Side-chain swaps in a nanobody against a bacterial orphan protein

The surface this nanobody covers on its target, an orphan protein from bacteria, combines one face of a helix with neighboring strand and loop residues. It offers methionine, valine and aromatic side chains, interspersed with glutamates and glutamines. Every structure and effect described here is computed, and none rests on a binding measurement.

Target sequence: MKKLSKVQIKQQAAVMSAVEALEQKAFAELPDVEQCWFSMEHNAFPGSLLVRVQFNNQQAVDEANAQLTLWQKRLSALLLKKGILIKNMRNHLVFTQLGPDD

Starting nanobody sequence: QLQLQESGPGLVKPSETLSLTCTVSGGPVRFGLYYWGWIRQPPGKGLEWIGHIDHRGSTKYNPSLENRVTISVDTSKNQFSLKLSSVTAADTAVYYCARAPRFLAGSFLSLIDYRGQGTLVTVSS

Folding the sequences together gives this model.
């Protein structure tokens, strides 16, 4: 197990804070949200960051995808508030039924 | 500001069940980014991870304790709990409830970002 640098610890905390805020909005505004989760690789940050909003069923995923651009903009703003700039959000947010163990 | 507070009896008789509740304020337990867990520190020893639970009720326990441990979550009360059955003097410790991020590399113990003040539980006749 590799130790994280102080910079990497701060990056993780910033991502956690942004994703927590996104999850709160998702629970409030989207039907059938189960959770948010994410993956990142510190040696390829922020390009490796992928945030997932998990839904309980495929219909909810399909309906949420109609709003994907809105949610990408929201995530981008939340990340920027924490000092993380991602100019093109295309590969950084996914709506899915898959959980972190799937 | 997130706060965790342990509550429960401080004295438990041998062979009985230790039961503690953690009340969380300043943030909801129902959100999925965190594990909620229990750790303990016996007198003169280091911290020991007991187990943790997510918002859905999925648990993981320390293998050395798993036959005697139940951790539960009640998202409507913003609480989670510990039951440790068949206690002996070896279970005397300060017990802490704690929170750790789920999706980061590390053990629960190494990732704790908030914990309670702790409560001493003594197992004695």

Residues are numbered sequentially along each chain, not by an antibody scheme. In the starting design, the binder's CDR1 loop lies along the target helix from M16 to F27. CDR2 meets target E34 and Q35, while CDR3 reaches target Q12, M16, Q35, W37, F38 and P100. All swaps are in the binder, and each variant is compared with the reference, the best design so far, beginning with the starting sequence.

What does F103I do in CDR3? It lowers predicted affinity. The reference phenylalanine rests against target W37, F38 and P100, whereas the isoleucine variant has no reliable modelled position. A shorter, branched side chain probably cannot cover this patch as a flat ring does.

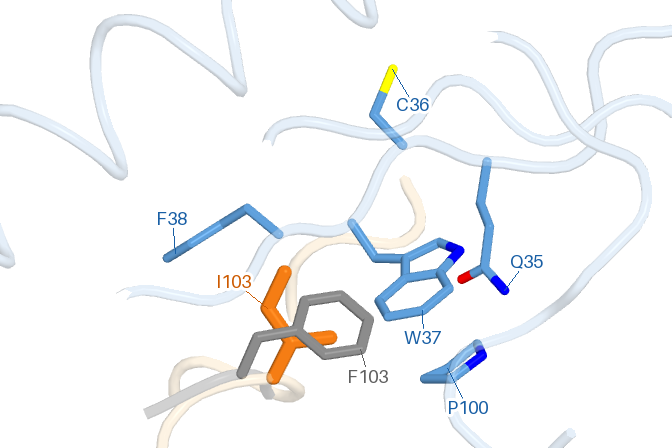
F103I overlaid on the reference pose near target W37, F38 and P100, with the old side chain gray, the new one orange and target residues blue. Dashes in these pictures mark polar contacts in a single prediction; some don't hold up in repeat predictions, and the text doesn't count them.

How does a larger ring, F103W, compare? It is disfavored by the calculation, which leaves the binder's placement uncertain. Tryptophan is still aromatic, so the space beside target W37, F38 and P100 seems to select for size and shape as well. F103 stays.

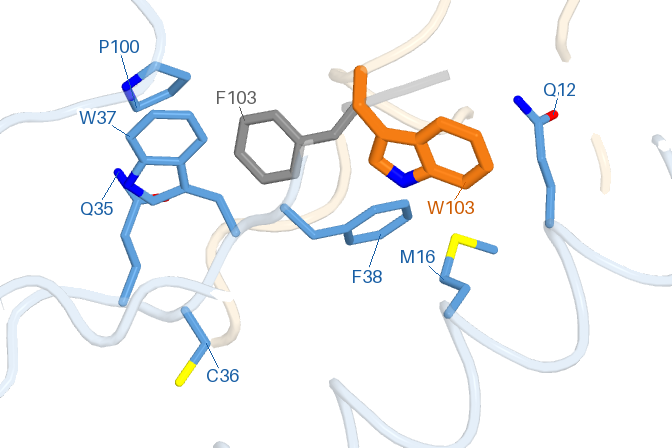
F103W beside target residues including W37, F38 and P100.

What follows from G106W in CDR3? Computed binding goes down. The glycine only grazes target M1, and no dependable complex emerges with tryptophan. The loop may need glycine's small size or backbone freedom, though so faint a contact cannot establish the cause.

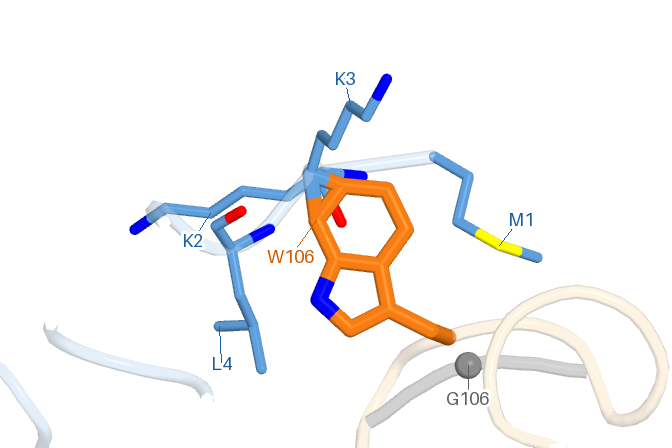
G106W with target M1, K2, K3 and L4.

How does L104N/G106V fare? The pair is predicted to be damaging. Binder L104 lies against target Q12 and F38, and asparagine makes that side chain polar while valine adds bulk at 106. The variant cannot be placed with confidence, and the effects of its swaps cannot be separated.

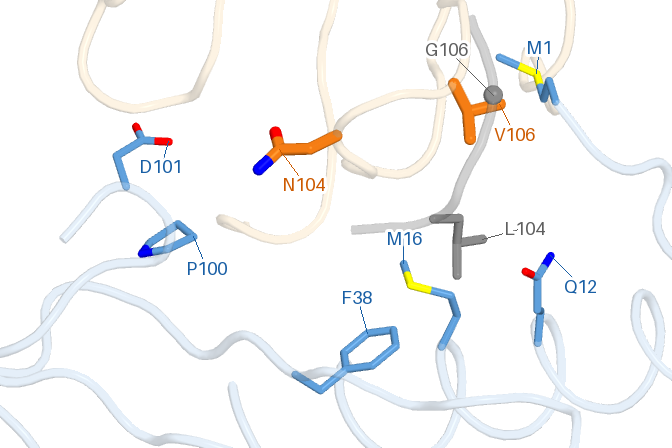
L104N/G106V overlaid on the reference pose near target M1, Q12 and F38.

What happens with R56Y in CDR2? Predicted affinity is lower. Arginine lies along target E34 and forms a salt bridge with it, while the tyrosine variant's arrangement is unresolved. A neutral side chain cannot supply that charge pairing, which is a likely reason for the loss.

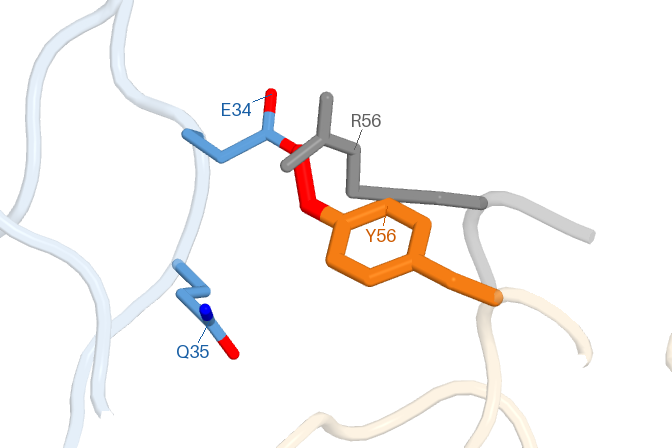
R56Y next to target E34 and Q35.

And P101V in CDR3? The calculation disfavors it. Binder P101 touches target M16, and the model with valine is too uncertain to show a replacement contact. Both side chains are nonpolar, but proline also restricts the backbone and may help hold the loop in shape.

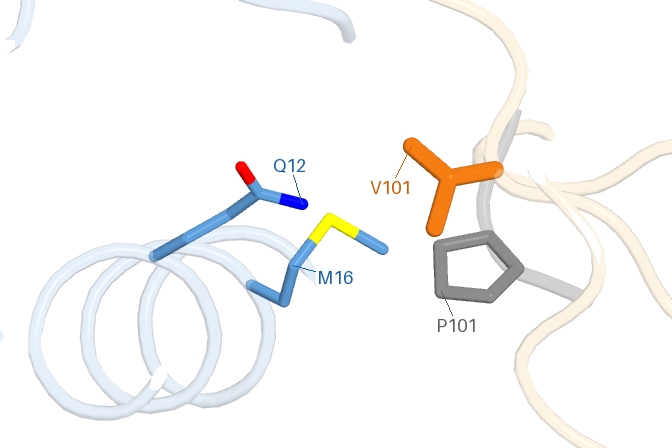
Binder swap P101V with target Q12 and M16.

What is the effect of Y34F in CDR1? Computed binding falls. Binder Y34 contacts target M16 and E20 and hydrogen-bonds to the latter. Phenylalanine keeps the ring without the hydroxyl and gives no trustworthy pose, suggesting that the polar group matters in this reference.

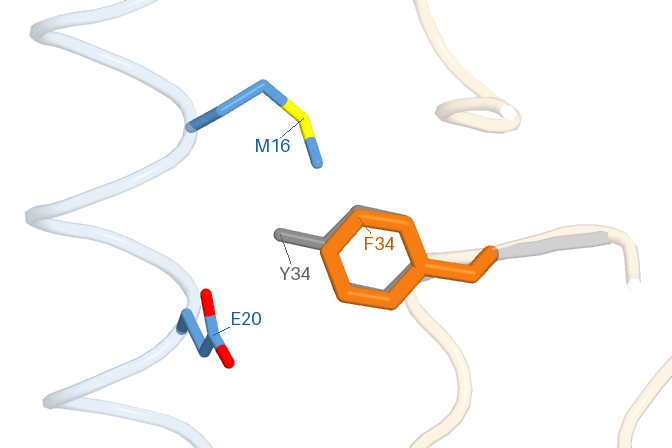
Y34F overlaid on the reference pose beside target M16 and E20.

Where does G32L/G106I rank? It has lower predicted affinity than the reference. The backbone of binder G32 hydrogen-bonds to target E23, and G106 sits at the margin near target M1. Larger side chains could crowd or reshape either loop, but the variant's geometry is unsettled and neither swap can be singled out.

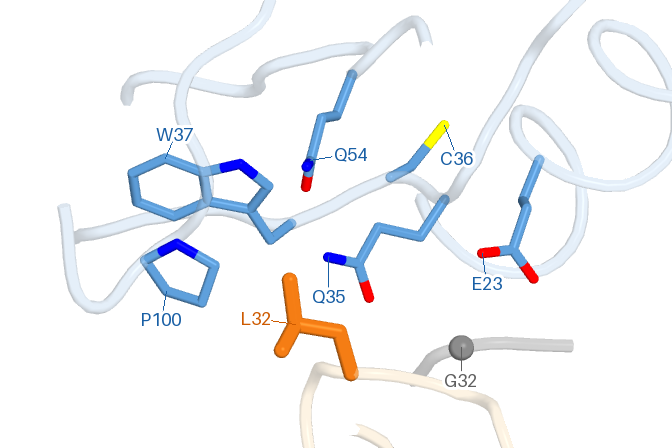
The G32L swap with target residues including E23, Q35 and W37.

What comes of P101D/G106R? This variant is disfavored by the calculation and has no clear binding arrangement. Aspartate puts a charge where proline meets the nonpolar target M16, and arginine replaces the glycine near target M1. Either change, or both, could disturb CDR3.

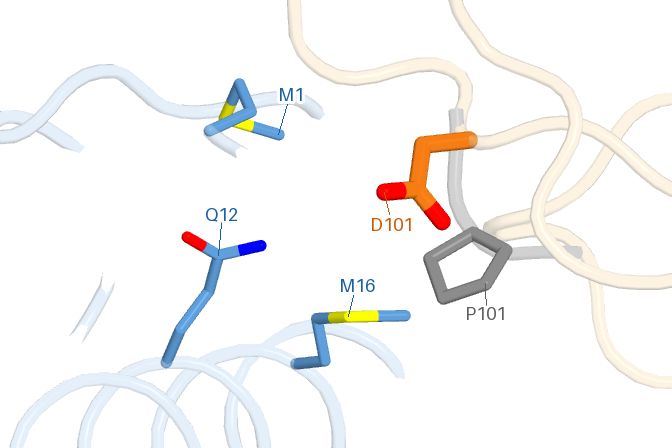
Binder swap P101D with target M1, Q12 and M16.

How do the neighboring swaps A105L/G106A perform? Computed binding goes down. Binder A105 has no lasting contact with the target and G106 only brushes target M1, so the existing contacts do not explain the result. Where the new side chains would sit remains uncertain.

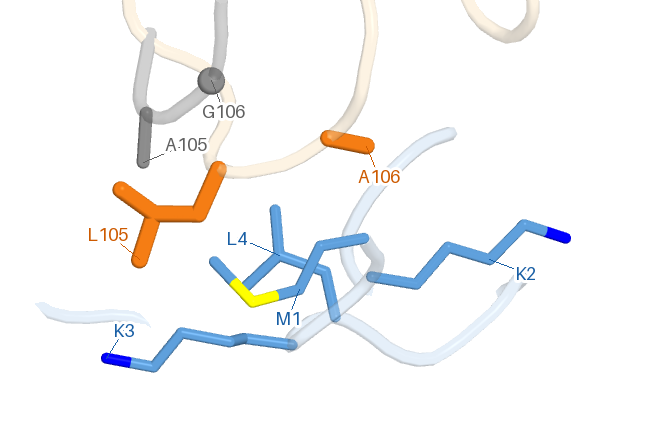
A105L/G106A with target M1, K2, K3 and L4.

What about F103I/L104M? The combination is predicted to be damaging, with no well-defined complex. It replaces the ring against target W37, F38 and P100 along with the leucine against target Q12 and F38. Since F103I is already unfavorable alone, the result says little about methionine.

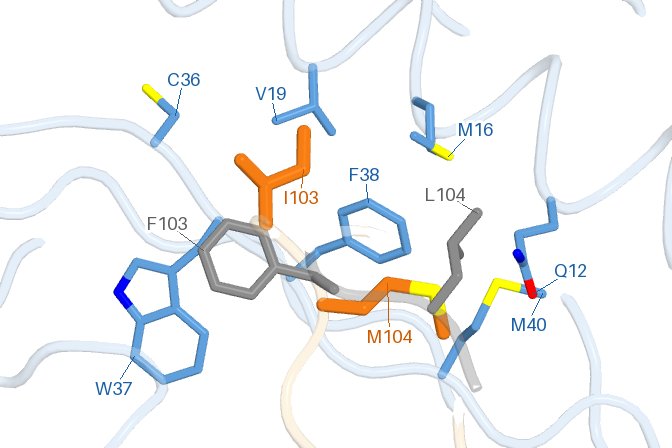
F103I/L104M among target residues including Q12, M16, W37 and F38.

How does R56Y/L104I compare? Predicted affinity is lower, and the binder's position is again doubtful. Tyrosine cannot keep the salt bridge to target E34, while isoleucine changes the branching of the side chain beside target Q12 and F38. R56Y could account for the drop, leaving the effect of L104I unknown.

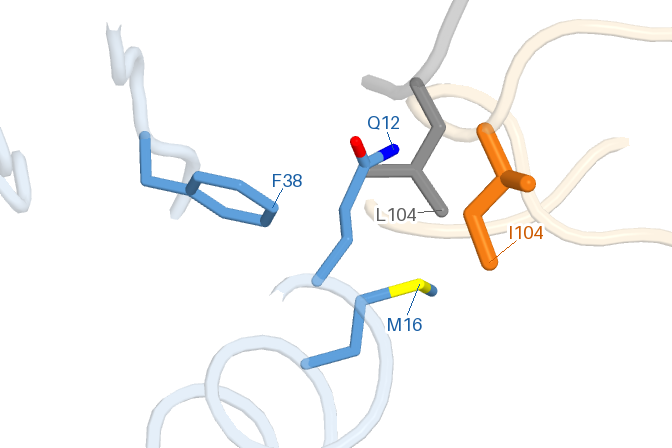
The L104I swap with target Q12, M16 and F38.

What does F31M do in CDR1? Computed binding goes up, and this variant becomes the reference. Phenylalanine lies across target E23, Q24 and F27, whereas methionine settles against target E20. Elsewhere, binder R30 gains a backbone hydrogen bond to target Q24, and binder H55 stops packing against target Q35. A slimmer side chain may let the loop fit this largely polar stretch of helix more comfortably.

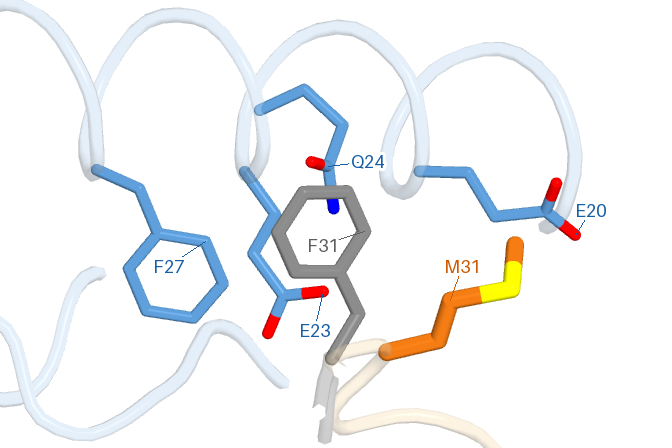
F31M beside target E20, E23, Q24 and F27.

What is the result of H55N in CDR2? The calculation disfavors it. In the current reference, histidine hydrogen-bonds to the backbone of target E34, while the asparagine variant has no convincing placement. Asparagine can also form hydrogen bonds, but it may lack the reach or geometry for this one.

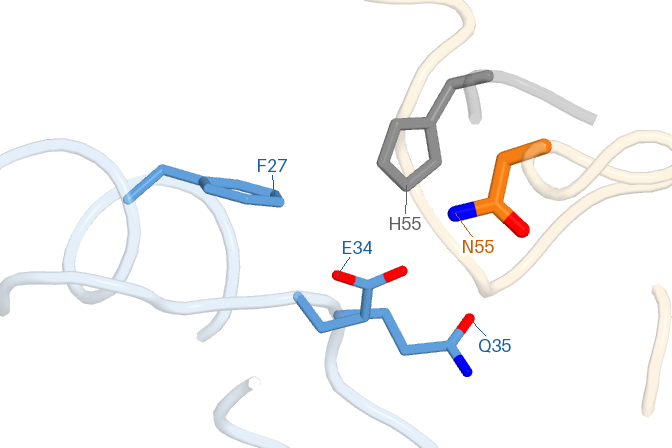
H55N with target F27, E34 and Q35.

And S110E in CDR3? Predicted affinity is higher, so the swap joins F31M in the reference. Neither serine nor glutamate keeps a steady contact with the target. An effect on loop conformation or overall charge is possible, but the contacts offer no explanation.

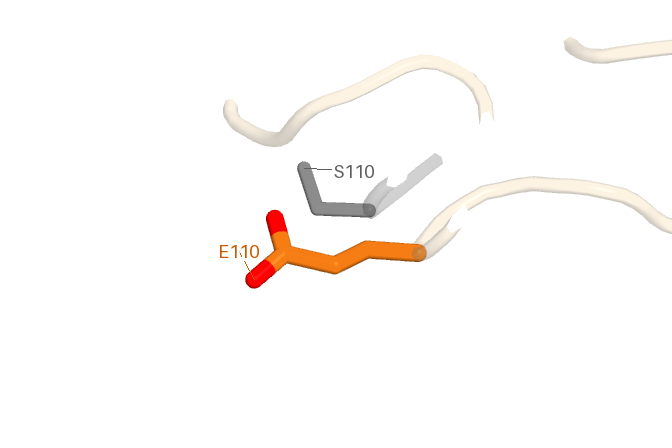
S110E, with no target residue close enough to be drawn.

How does M31T/L104S fare? It is favored by the calculation and becomes the reference, with S110E retained. Threonine trades methionine's packing against target E20 for a hydrogen bond to target E23. Serine hydrogen-bonds to target Q12, which leucine had simply leaned on. Small hydroxyl-bearing side chains plausibly suit these polar partners, although neither swap is tested alone.

Other contacts shift too. Binder H55 gains a hydrogen bond to target Q35, and binder R102 gains a salt bridge to target D101. Binder R30 loses its backbone hydrogen bond to target Q24, and binder Y34 loses both its packing and its hydrogen bond with target E20, so those interactions appear dispensable in this setting.

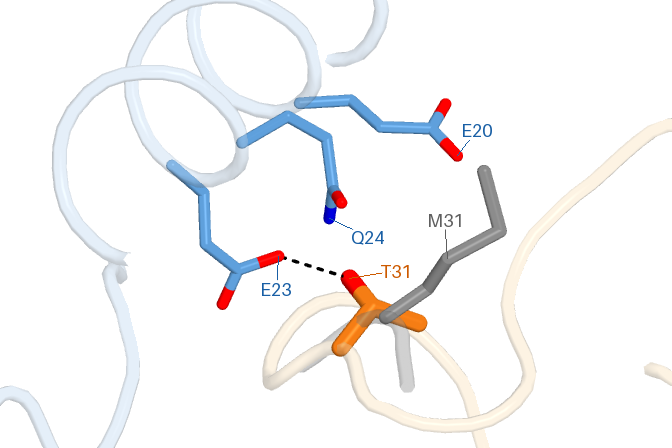
The M31T swap with target E20, E23 and Q24.

What does R56Y do in this reference? Computed binding drops sharply. Tyrosine hydrogen-bonds to target E34 and lies against E34 and Q35, but the salt bridge is gone. Together with the earlier R56Y variants, this suggests that neutral contacts are a poor substitute for a positive charge here.

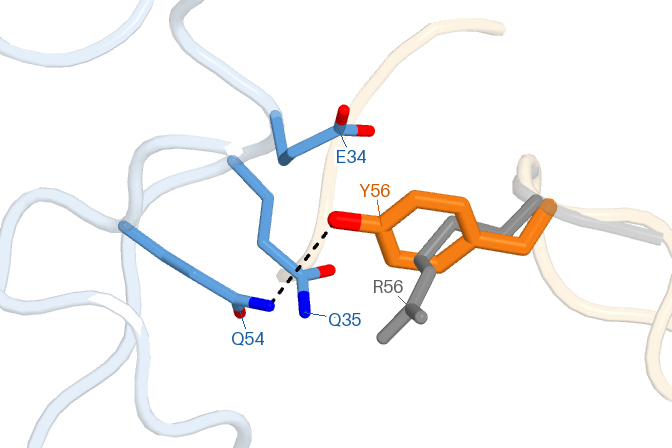
R56Y beside target E34, Q35 and Q54.

What happens with G32A/L33Y in CDR1? Predicted affinity is far lower, and the binder adopts a different pose. Glycine's backbone hydrogen bond to target E23 gives way to alanine resting on target E20. Leucine contacts target M16, V19, E20 and F38; tyrosine keeps M16 and E20 and adds S17, but loses V19 and F38. The added bulk may keep the loop from seating on the nonpolar patch, though each swap's share is unknown.

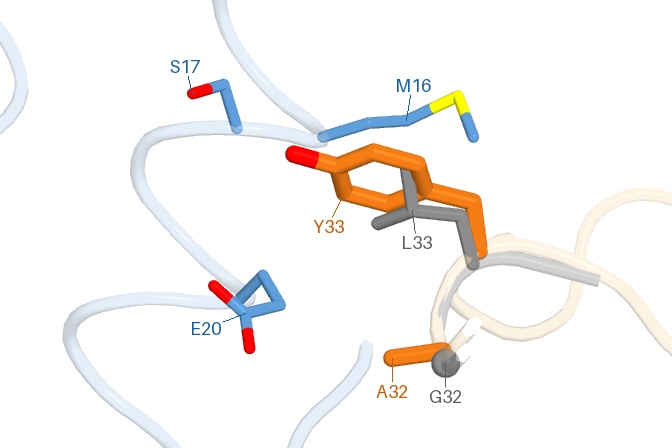
G32A/L33Y near target M16, S17 and E20, with the old binder overlaid on the new pose.

The best design overall carries F31T/L104S/S110E relative to the start. It ranks far above the starting design in predicted binding, and its interface is modelled with moderate confidence.

Final nanobody sequence: QLQLQESGPGLVKPSETLSLTCTVSGGPVRTGLYYWGWIRQPPGKGLEWIGHIDHRGSTKYNPSLENRVTISVDTSKNQFSLKLSSVTAADTAVYYCARAPRFSAGSFLELIDYRGQGTLVTVSS

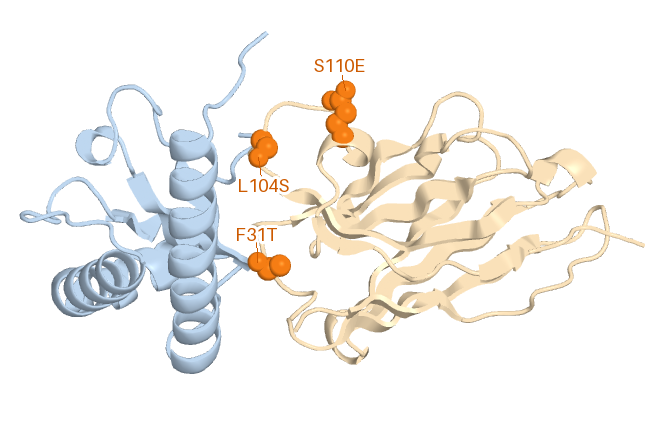
The whole final complex, with the target pale blue, the binder pale orange and the side chains that differ from the start as orange spheres.

What, then, does this target want from a binder? The predictions favor a closely fitted nonpolar center. Binder F103 provides a ring of suitable size for target W37, F38 and P100, binder L33 spans target M16, V19 and F38, and binder Y34 also rests on M16.

Around that center, they favor polar and charged partners. Binder R56 pairs with target E34, and binder R102 with target D101. Binder H55 and R102 hydrogen-bond to target Q35, while binder R30 touches target F27 and bonds to the backbone of target V33. Small hydroxyl side chains at binder 31 and 104, favored as a pair, meet target E23 and Q12, and the backbone of binder G32 also engages E23. Glutamate is preferred to serine at binder 110 without any steady contact.

The calculations argue against exchanging the charge at binder 56 for tyrosine, and most strongly against that swap and G32A/L33Y. They also disfavor isoleucine or tryptophan at 103, phenylalanine at 34 and asparagine at 55. Binder P101 and G106 are best kept, since every variant that alters either has lower predicted affinity, although most of those variants carry a second swap.